# Shaping a nanobody against LscR

The starting design is a 115-residue nanobody, modelled with its three CDR loops and part of its framework against the helices and loops of LscR. Every structure and binding effect here is a computational prediction, and none has been measured.

Target sequence: MQTTGSHGMNEILDQLRKEFATPCPSLSAVRERYFSHLSNDRNLLRKINAGRIDLKVSRTGGSRQGHPFVYLHDLAKYLSAIVTNRAA

Starting design: QVQLQESGGGLVQAGGSLRLSCAVSGITVSTAVSYWYRQAPGKQRELVAIIFPAGSTAYADSAKGRFTISRDNTKNTVYLQMDNLKPEDTAVYYCNALRGSDPYWGQGTQVTVSS

Backbone model:
């Protein structure tokens, strides 16, 4: 049985569920809370599309013209990626 | 040119307390997710505590009720208050901060808890 103290993603996801009223907040809502140094969604999307921010963004209707949103599990994966990035 | 520097580690008796500090330069800690991790010899690095940009916190089960993560935005510093320490808390403790795509790690500070 895995101890819960060794797994960061579940703790992050639980906190995200408390912070957002939806499992799929808009990109804007995510930006305001976790990328507040970026002034608008276009700037955030540019960095994501350029590979500078490794965050999966989903679109309504499954198309590039849809409204951008982020599933909480994808946000948690982004925030927990630091666990797998070794210092040395 | 982001730097994180941990301090406050050392040798302490079981049941004792330590306060770790993580001084951060080059980024504003209130815009980042800040983490404390630890790694004991021969073990994987494990999460201890998280403080989110809005100030909310989360803890690993092994830390709940004993450890407190906090942040002083005017000093740009993150803390870990560790109470009721146990020998199994012996590890190198690392602070880390994530803003955008770039995680930043400190050098680590050794905590040794003797019985």
């Amino acid at each position: 049985m895995q101890t819960t103290g060794s797994h960061g993603m579940n703790e992050i996801l639980d906190q995200l569920r408390k912070e957002f009223a939806t499992p799929c907040p808009s990109l804007s809502a995510v930006r305001e809370r976790y990328f507040s140094h970026l002034s608008n969604d276009r700037n955030l999307l540019r960095k994501i599309n350029a590979g500078r921010i490794d965050l999966k963004v989903s679109r309504t209707g499954g198309s590039r013209q849809g409204h951008p949103f982020v599933y909480l599990h994808d946000l948690a994966k982004y925030l927990s990626a630091i666990v797998t990035n070794r210092a040395a | 040119q982001v730097q994180l520097q941990e301090s406050g580690g050392g040798l302490v008796q079981a049941g004792g307390s330590l306060r770790l500090s993580c001084a951060v330069s080059g980024i504003t800690v209130s815009t980042a997710v800040s983490y404390w991790y630890r790694q004991a010899p021969g073990k994987q690095r494990e999460l201890v505590a998280i403080i989110f940009p809005a100030g909310s916190t989360a803890y690993a089960d092994s830390a709940k009720g004993r450890f407190t993560i906090s942040r002083d935005n005017t000093k740009n510093t993150v803390y870990l208050q560790m109470d009721n320490l146990k020998p199994e808390d012996t590890a190198v403790y690392y602070c880390n901060a994530l803003r955008g795509s770039d995680p930043y790690w400190g050098q680590g500070t050794q905590v040794t808890v003797s019985s």

Residues are numbered sequentially along each chain, without an antibody numbering scheme. The binder's CDR1 meets target Tyr34 and Leu79, while CDR2 lies across Ile12, Gln15 and Tyr34. CDR3 reaches target His37, Arg52, Ile53, Tyr78 and Ile82. All substitutions are in the binder.

## CDR3 and its CDR2 neighbours

Round 1 tries R99T, which underperforms the starting design in silico. Binder Arg99 packs against target His37, whereas the threonine variant cannot be placed reliably. A short, branched side chain may lack the necessary reach.

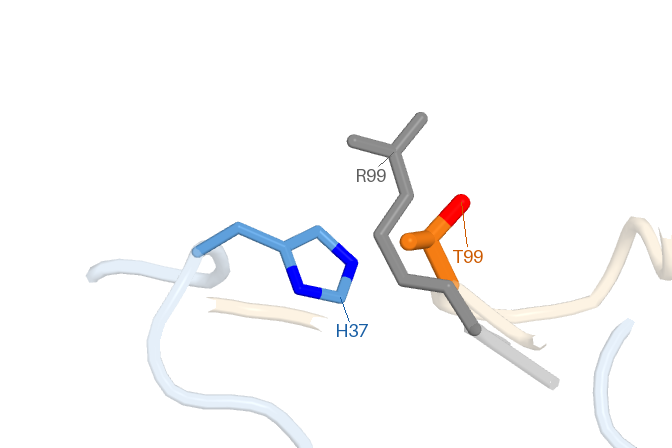
R99T beside target His37, with the old side chain gray, the new one orange and target residues blue. Here and below, any dashes link polar atoms that lie close in one sampled model; only those that persist from model to model count as bonds in the text.

With P53I+L98F+G100T+S101Y in round 2, computed binding goes down. The original residues touch target Tyr34, Tyr78, Arg52 and Ile53, and no dependable pose emerges once they are replaced. No single substitution can be blamed.

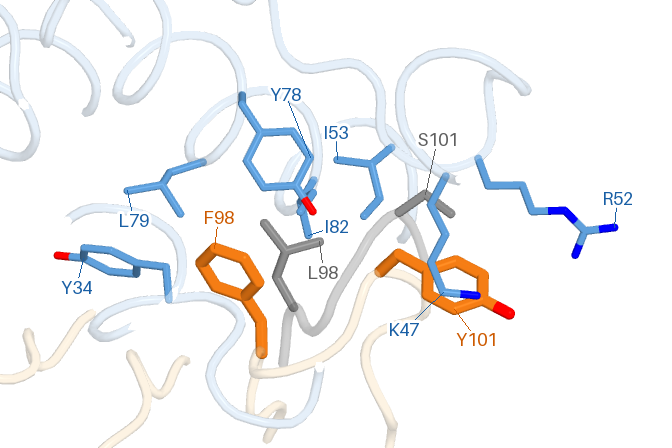
S101Y and L98F among target Tyr34, Arg52, Ile53, Tyr78 and Ile82.

Round 3, P53W+G100Y, is predicted to impair binding, again with an uncertain pose. Binder Pro53 rests on target Tyr34, and the Gly100 backbone hydrogen-bonds to target Tyr78. Both variants that replace this glycine fare worse, suggesting little room there, although neither isolates it.

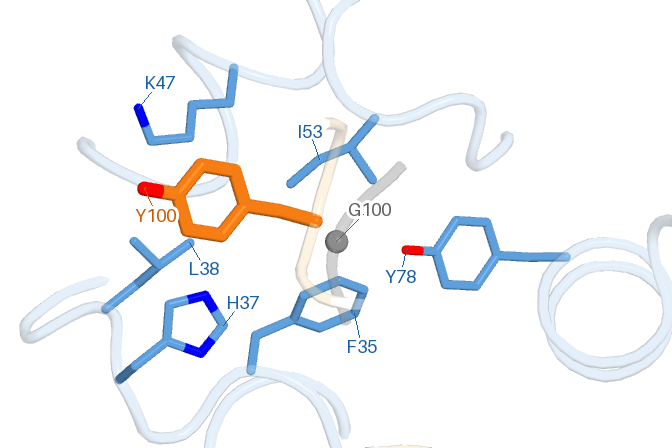
G100Y near target His37, Leu38 and Tyr78.

In round 4, F52L+S101Y outperforms the start in silico and becomes the best design so far. Binder Ser101 packed on target Arg52 and Ile53 and hydrogen-bonded to the Arg52 backbone. Tyrosine gives up that bond but extends the packing to His37, Leu38 and Lys47. In CDR2, Phe52 lay against target Gln15 and Tyr34, which leucine only grazes.

The pose also shifts. The binder's Tyr59 and Gly100 backbones gain hydrogen bonds to target Glu11 and Tyr34 respectively, and Asp102 forms a salt bridge with target Arg52. Binder Ser56 loses its bond to target Gln15, while Asp61 escapes the like charge of target Glu11. The credit belongs to the pair.

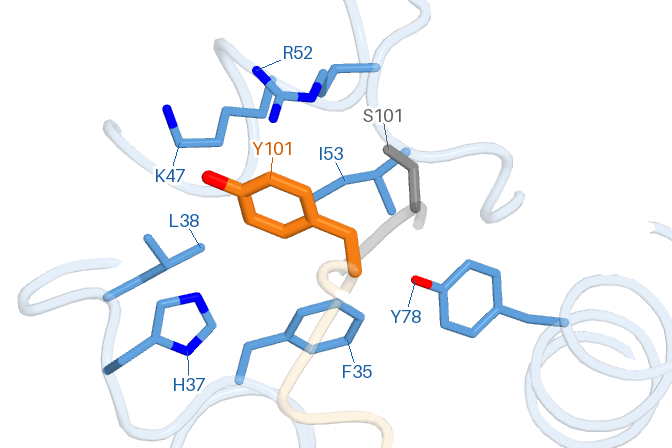
S101Y among target His37, Leu38, Lys47, Arg52 and Ile53.

Round 5 makes L98V, and computed binding falls sharply. Both side chains pack on target Ile82, but binder Tyr101 loses target Leu38, while Ser56 and Asp61 gain hydrogen bonds. The shorter valine may seat CDR3 differently, though the contacts hardly explain so large a drop.

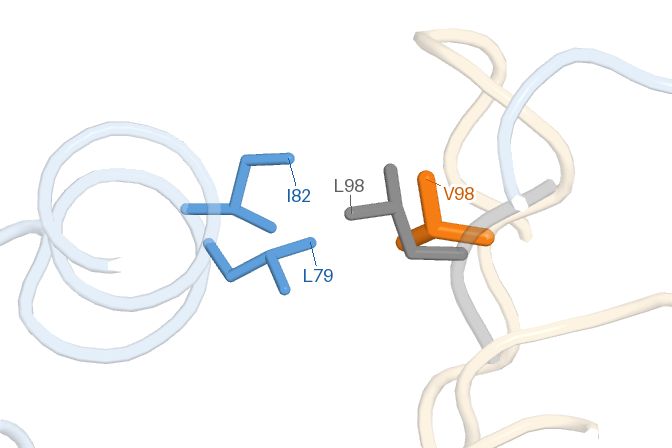
L98V beside target Leu79 and Ile82.

## The Glu11 helix and the His37 loop

A58D, in round 6, is predicted to impair binding severely. Binder Ala58 fits against target Glu11 and Ile12, and the variant has no trustworthy pose. Aspartate probably crowds this spot and brings negative charge next to the glutamate.

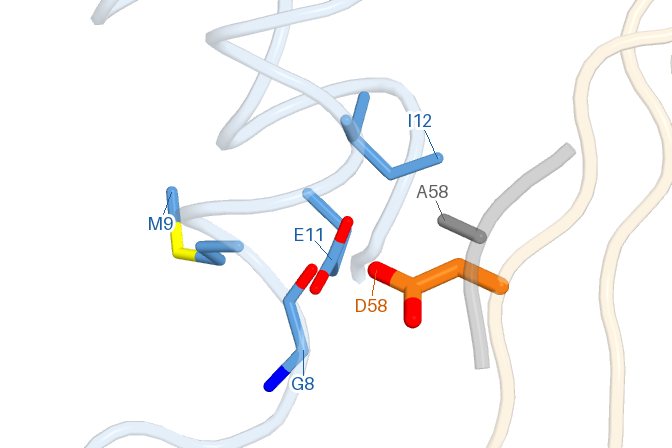
A58D beside target Gly8, Glu11 and Ile12.

Round 7, Y101F, underperforms the best design so far in silico. Phenylalanine packs on the same target residues as tyrosine, from His37 to Ile53. The hydroxyl therefore seems useful, although the contacts do not show why.

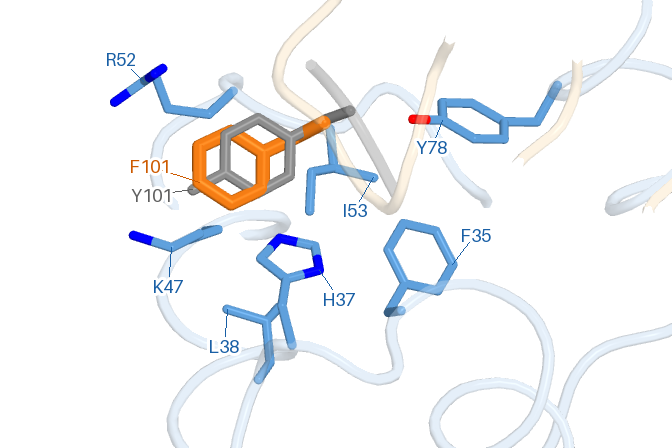
Y101F among target His37, Leu38, Lys47, Arg52 and Ile53.

For T31D+R99H in round 8, computed binding goes far down, and the pose is unresolved. Binder Thr31 only brushed target Ser36, while Arg99 packed on target His37. Losing arginine is a plausible cause, given round 1, but the aspartate may contribute.

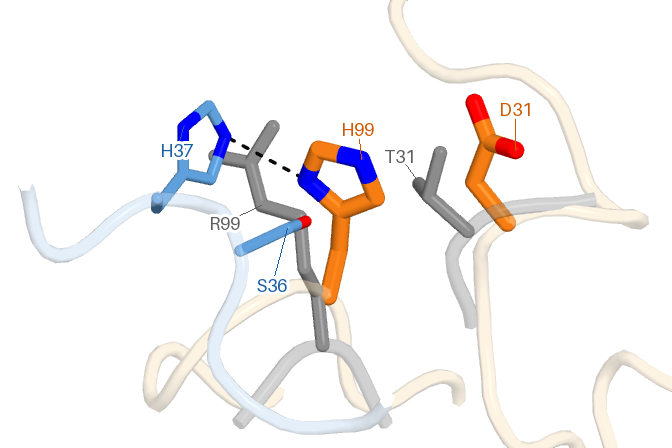
R99H and T31D near target Ser36 and His37.

Round 9 tests Y101R, which underperforms badly in silico and yields no convincing complex. The tyrosine ring lay among target Leu38, Ile53, Lys47 and Arg52. Arginine likely fills this site poorly and is repelled by the two basic residues.

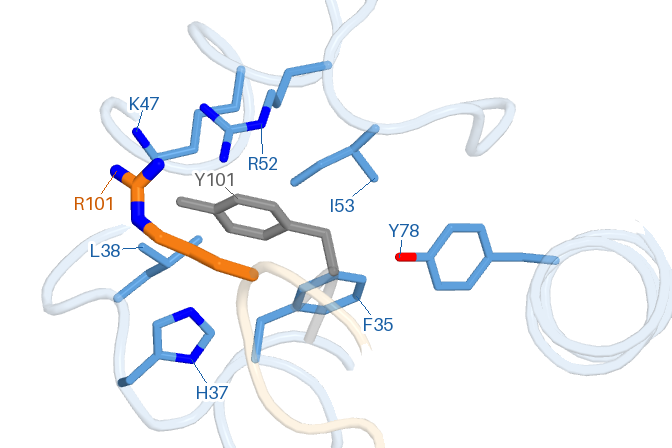
Y101R overlaid on the earlier pose, near target Leu38, Lys47, Arg52 and Ile53.

In round 10, A58H is predicted to impair binding greatly. Alanine's contacts with target Glu11 and Ile12 give way to an uncertain placement. Since both an acid and a ring do badly here, limited space is the simplest inference.

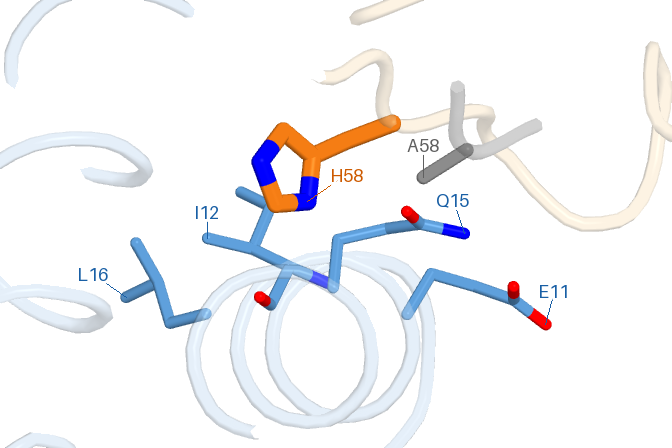
A58H beside target Glu11, Ile12, Gln15 and Leu16.

## Around Glu19, Arg33 and His37

Round 11 introduces A54L, which raises computed binding and is carried forward. Binder Ala54 scarcely reached target Glu19, but leucine packs on both Glu19 and Arg33, probably against the hydrocarbon portions of these charged side chains. The gain comes despite losing the salt bridge between binder Asp102 and target Arg52.

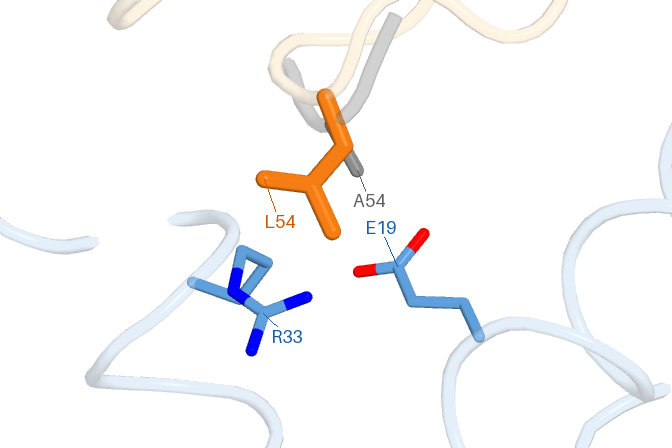
A54L beside target Glu19 and Arg33.

With R99N in round 12, computed binding drops steeply. Arginine's packing on target His37 gives way to a hydrogen bond from the binder backbone. The Asp102 salt bridge returns and binder Pro103 meets target Arg86, but Leu54 loses target Arg33 and Gly100 loses its bond to target Tyr34. Arginine's packing may help hold the wider interface in place.

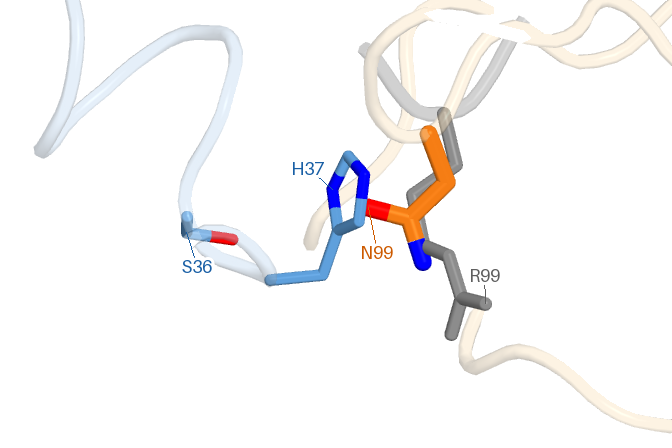
R99N near target Ser36 and His37.

Round 13, L52I+L54Y+Y101V+D102N, underperforms by a wide margin in silico, with no credible pose. Binder Leu52 and Asp102 made only light contacts, whereas Leu54 and Tyr101 packed on the target. Losing the ring against target His37 and Leu38 could be costly, but the effects cannot be separated.

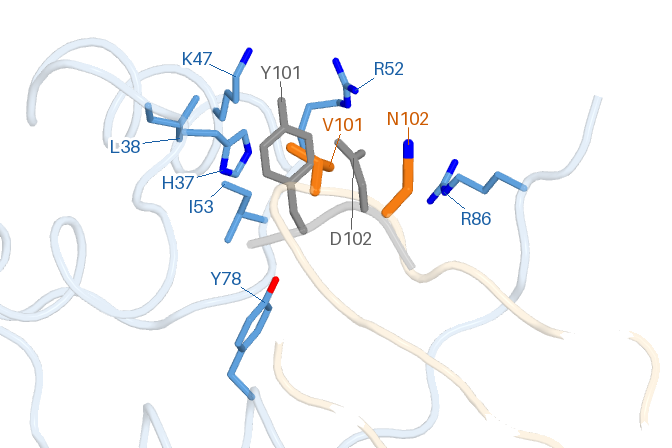
Y101V and D102N overlaid on the earlier pose, near target His37, Leu38, Lys47 and Arg52.

L54E follows in round 14 and is predicted to impair binding heavily. The variant cannot be positioned with confidence. Glutamate might have paired with target Arg33, but it presumably repels target Glu19 and forfeits leucine's nonpolar packing.

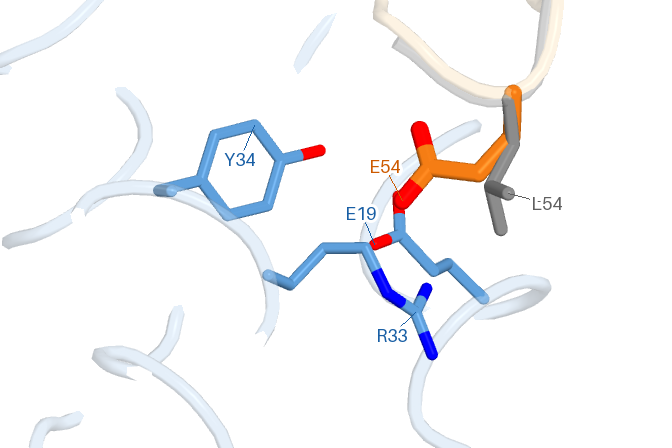
L54E overlaid on the earlier pose, near target Glu19, Arg33 and Tyr34.

Round 15 makes P53I alone, which is predicted to improve binding and joins the best design so far. Proline packed on target Tyr34, and isoleucine covers Arg33 as well, while binder Leu52 settles onto target Leu16. Added nonpolar surface and a freer backbone may both help. The same substitution appeared in round 2, showing that a losing combination can contain a change that helps in another setting.

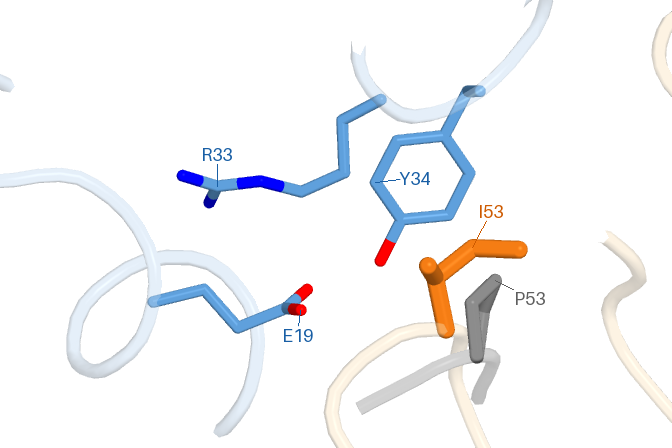
P53I beside target Glu19, Arg33 and Tyr34.

## The Val83 loop and the CDR2 face

In round 16, T28S+V29I+N96Y+D102E outperforms the best design so far in silico, and all four are kept. Binder positions 28 and 29 make no lasting target contact before or after. Tyr96 gains a glancing contact with target Val83, and Glu102, like aspartate, just skims target His37.

The larger changes are indirect. Binder Leu98 moves from target Ile82 to Tyr78. Target Val83 loses binder Tyr37 but gains packing from Pro103 and a hydrogen bond from Trp105 to its backbone. This rearrangement may explain the gain, but cannot be traced to one substitution.

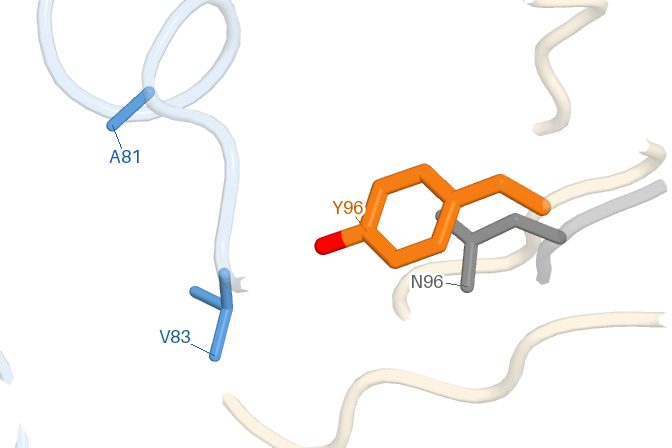
N96Y near target Ala81 and Val83.

Round 17, T57A, leaves computed binding essentially unchanged and is not kept. Either residue makes only marginal contact with target Gln15. Binder Leu52 gains packing on target Gln15 and Glu19, and Ser56 bonds to Glu19, perhaps offsetting the loss of Trp105's hydrogen bond.

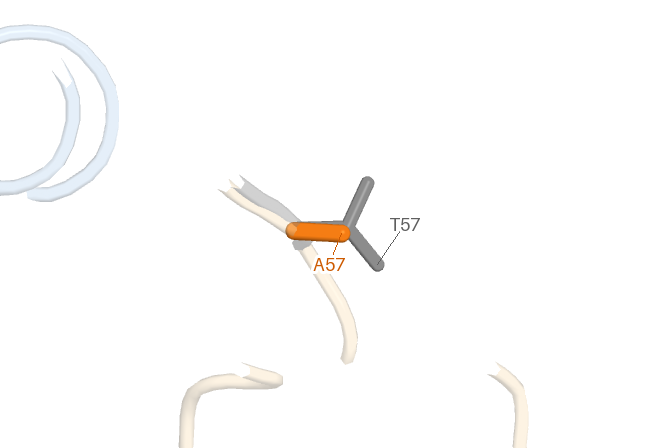
T57A, with no target residue close enough to be drawn.

With L52Y in round 18, computed binding goes down steeply and the pose becomes unreliable. Binder Leu52 packs on target Leu16, where tyrosine's ring and hydroxyl may not fit. The starting phenylalanine was accommodated, but in a different pose.

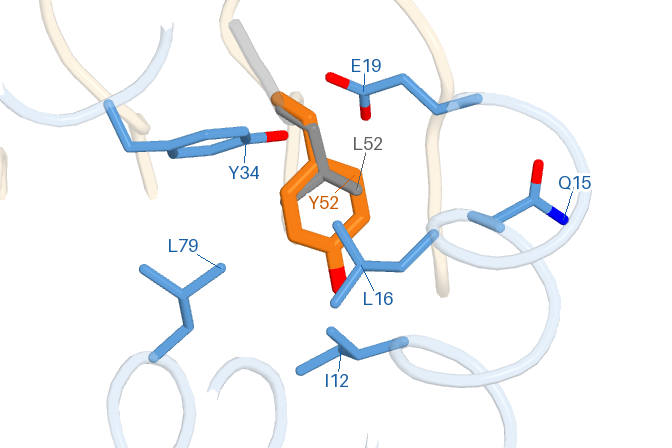
L52Y overlaid on the earlier pose, near target Gln15, Leu16, Glu19 and Tyr34.

## The whole interface

The best design overall comes from round 16 and carries T28S+V29I+F52L+P53I+A54L+N96Y+S101Y+D102E. It far outperforms the start in silico, with a confidently predicted interface.

Final design: QVQLQESGGGLVQAGGSLRLSCAVSGISISTAVSYWYRQAPGKQRELVAIILILGSTAYADSAKGRFTISRDNTKNTVYLQMDNLKPEDTAVYYCYALRGYEPYWGQGTQVTVSS

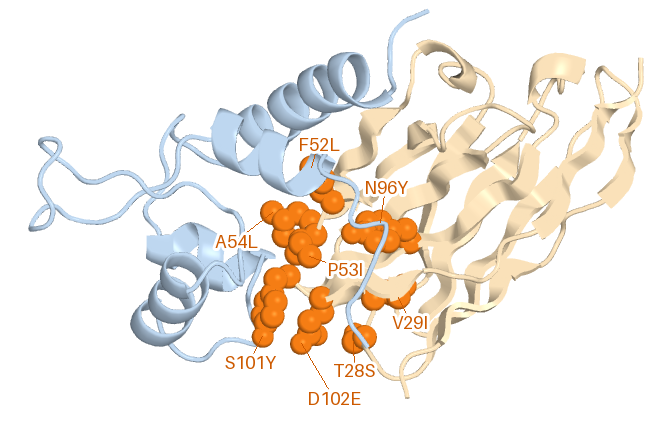
The final complex, with the target pale blue, the binder pale orange and side chains that differ from the start as orange spheres.

In CDR2, the predictions favor aliphatic side chains: Leu52 against target Leu16, Ile53 against Arg33 and Tyr34, and Leu54 against Glu19 and Arg33. A small Ala58 suits target Glu11 and Ile12.

In CDR3, they favor Leu98 on target Tyr78, the long Arg99 near His37, and Tyr101 across target His37, Leu38, Lys47 and Ile53. Binder Gly100, whose backbone bonds to target Tyr34 and Tyr78, seems best retained. Binder Tyr35 and Trp105 add hydrogen bonds to the target backbone, and Lys64 pairs with target Glu11.

The predictions argue against tyrosine at binder position 52, an acid at 54, larger residues at 58, shorter ones at 98 or 99, and positive charge or loss of the hydroxyl at 101.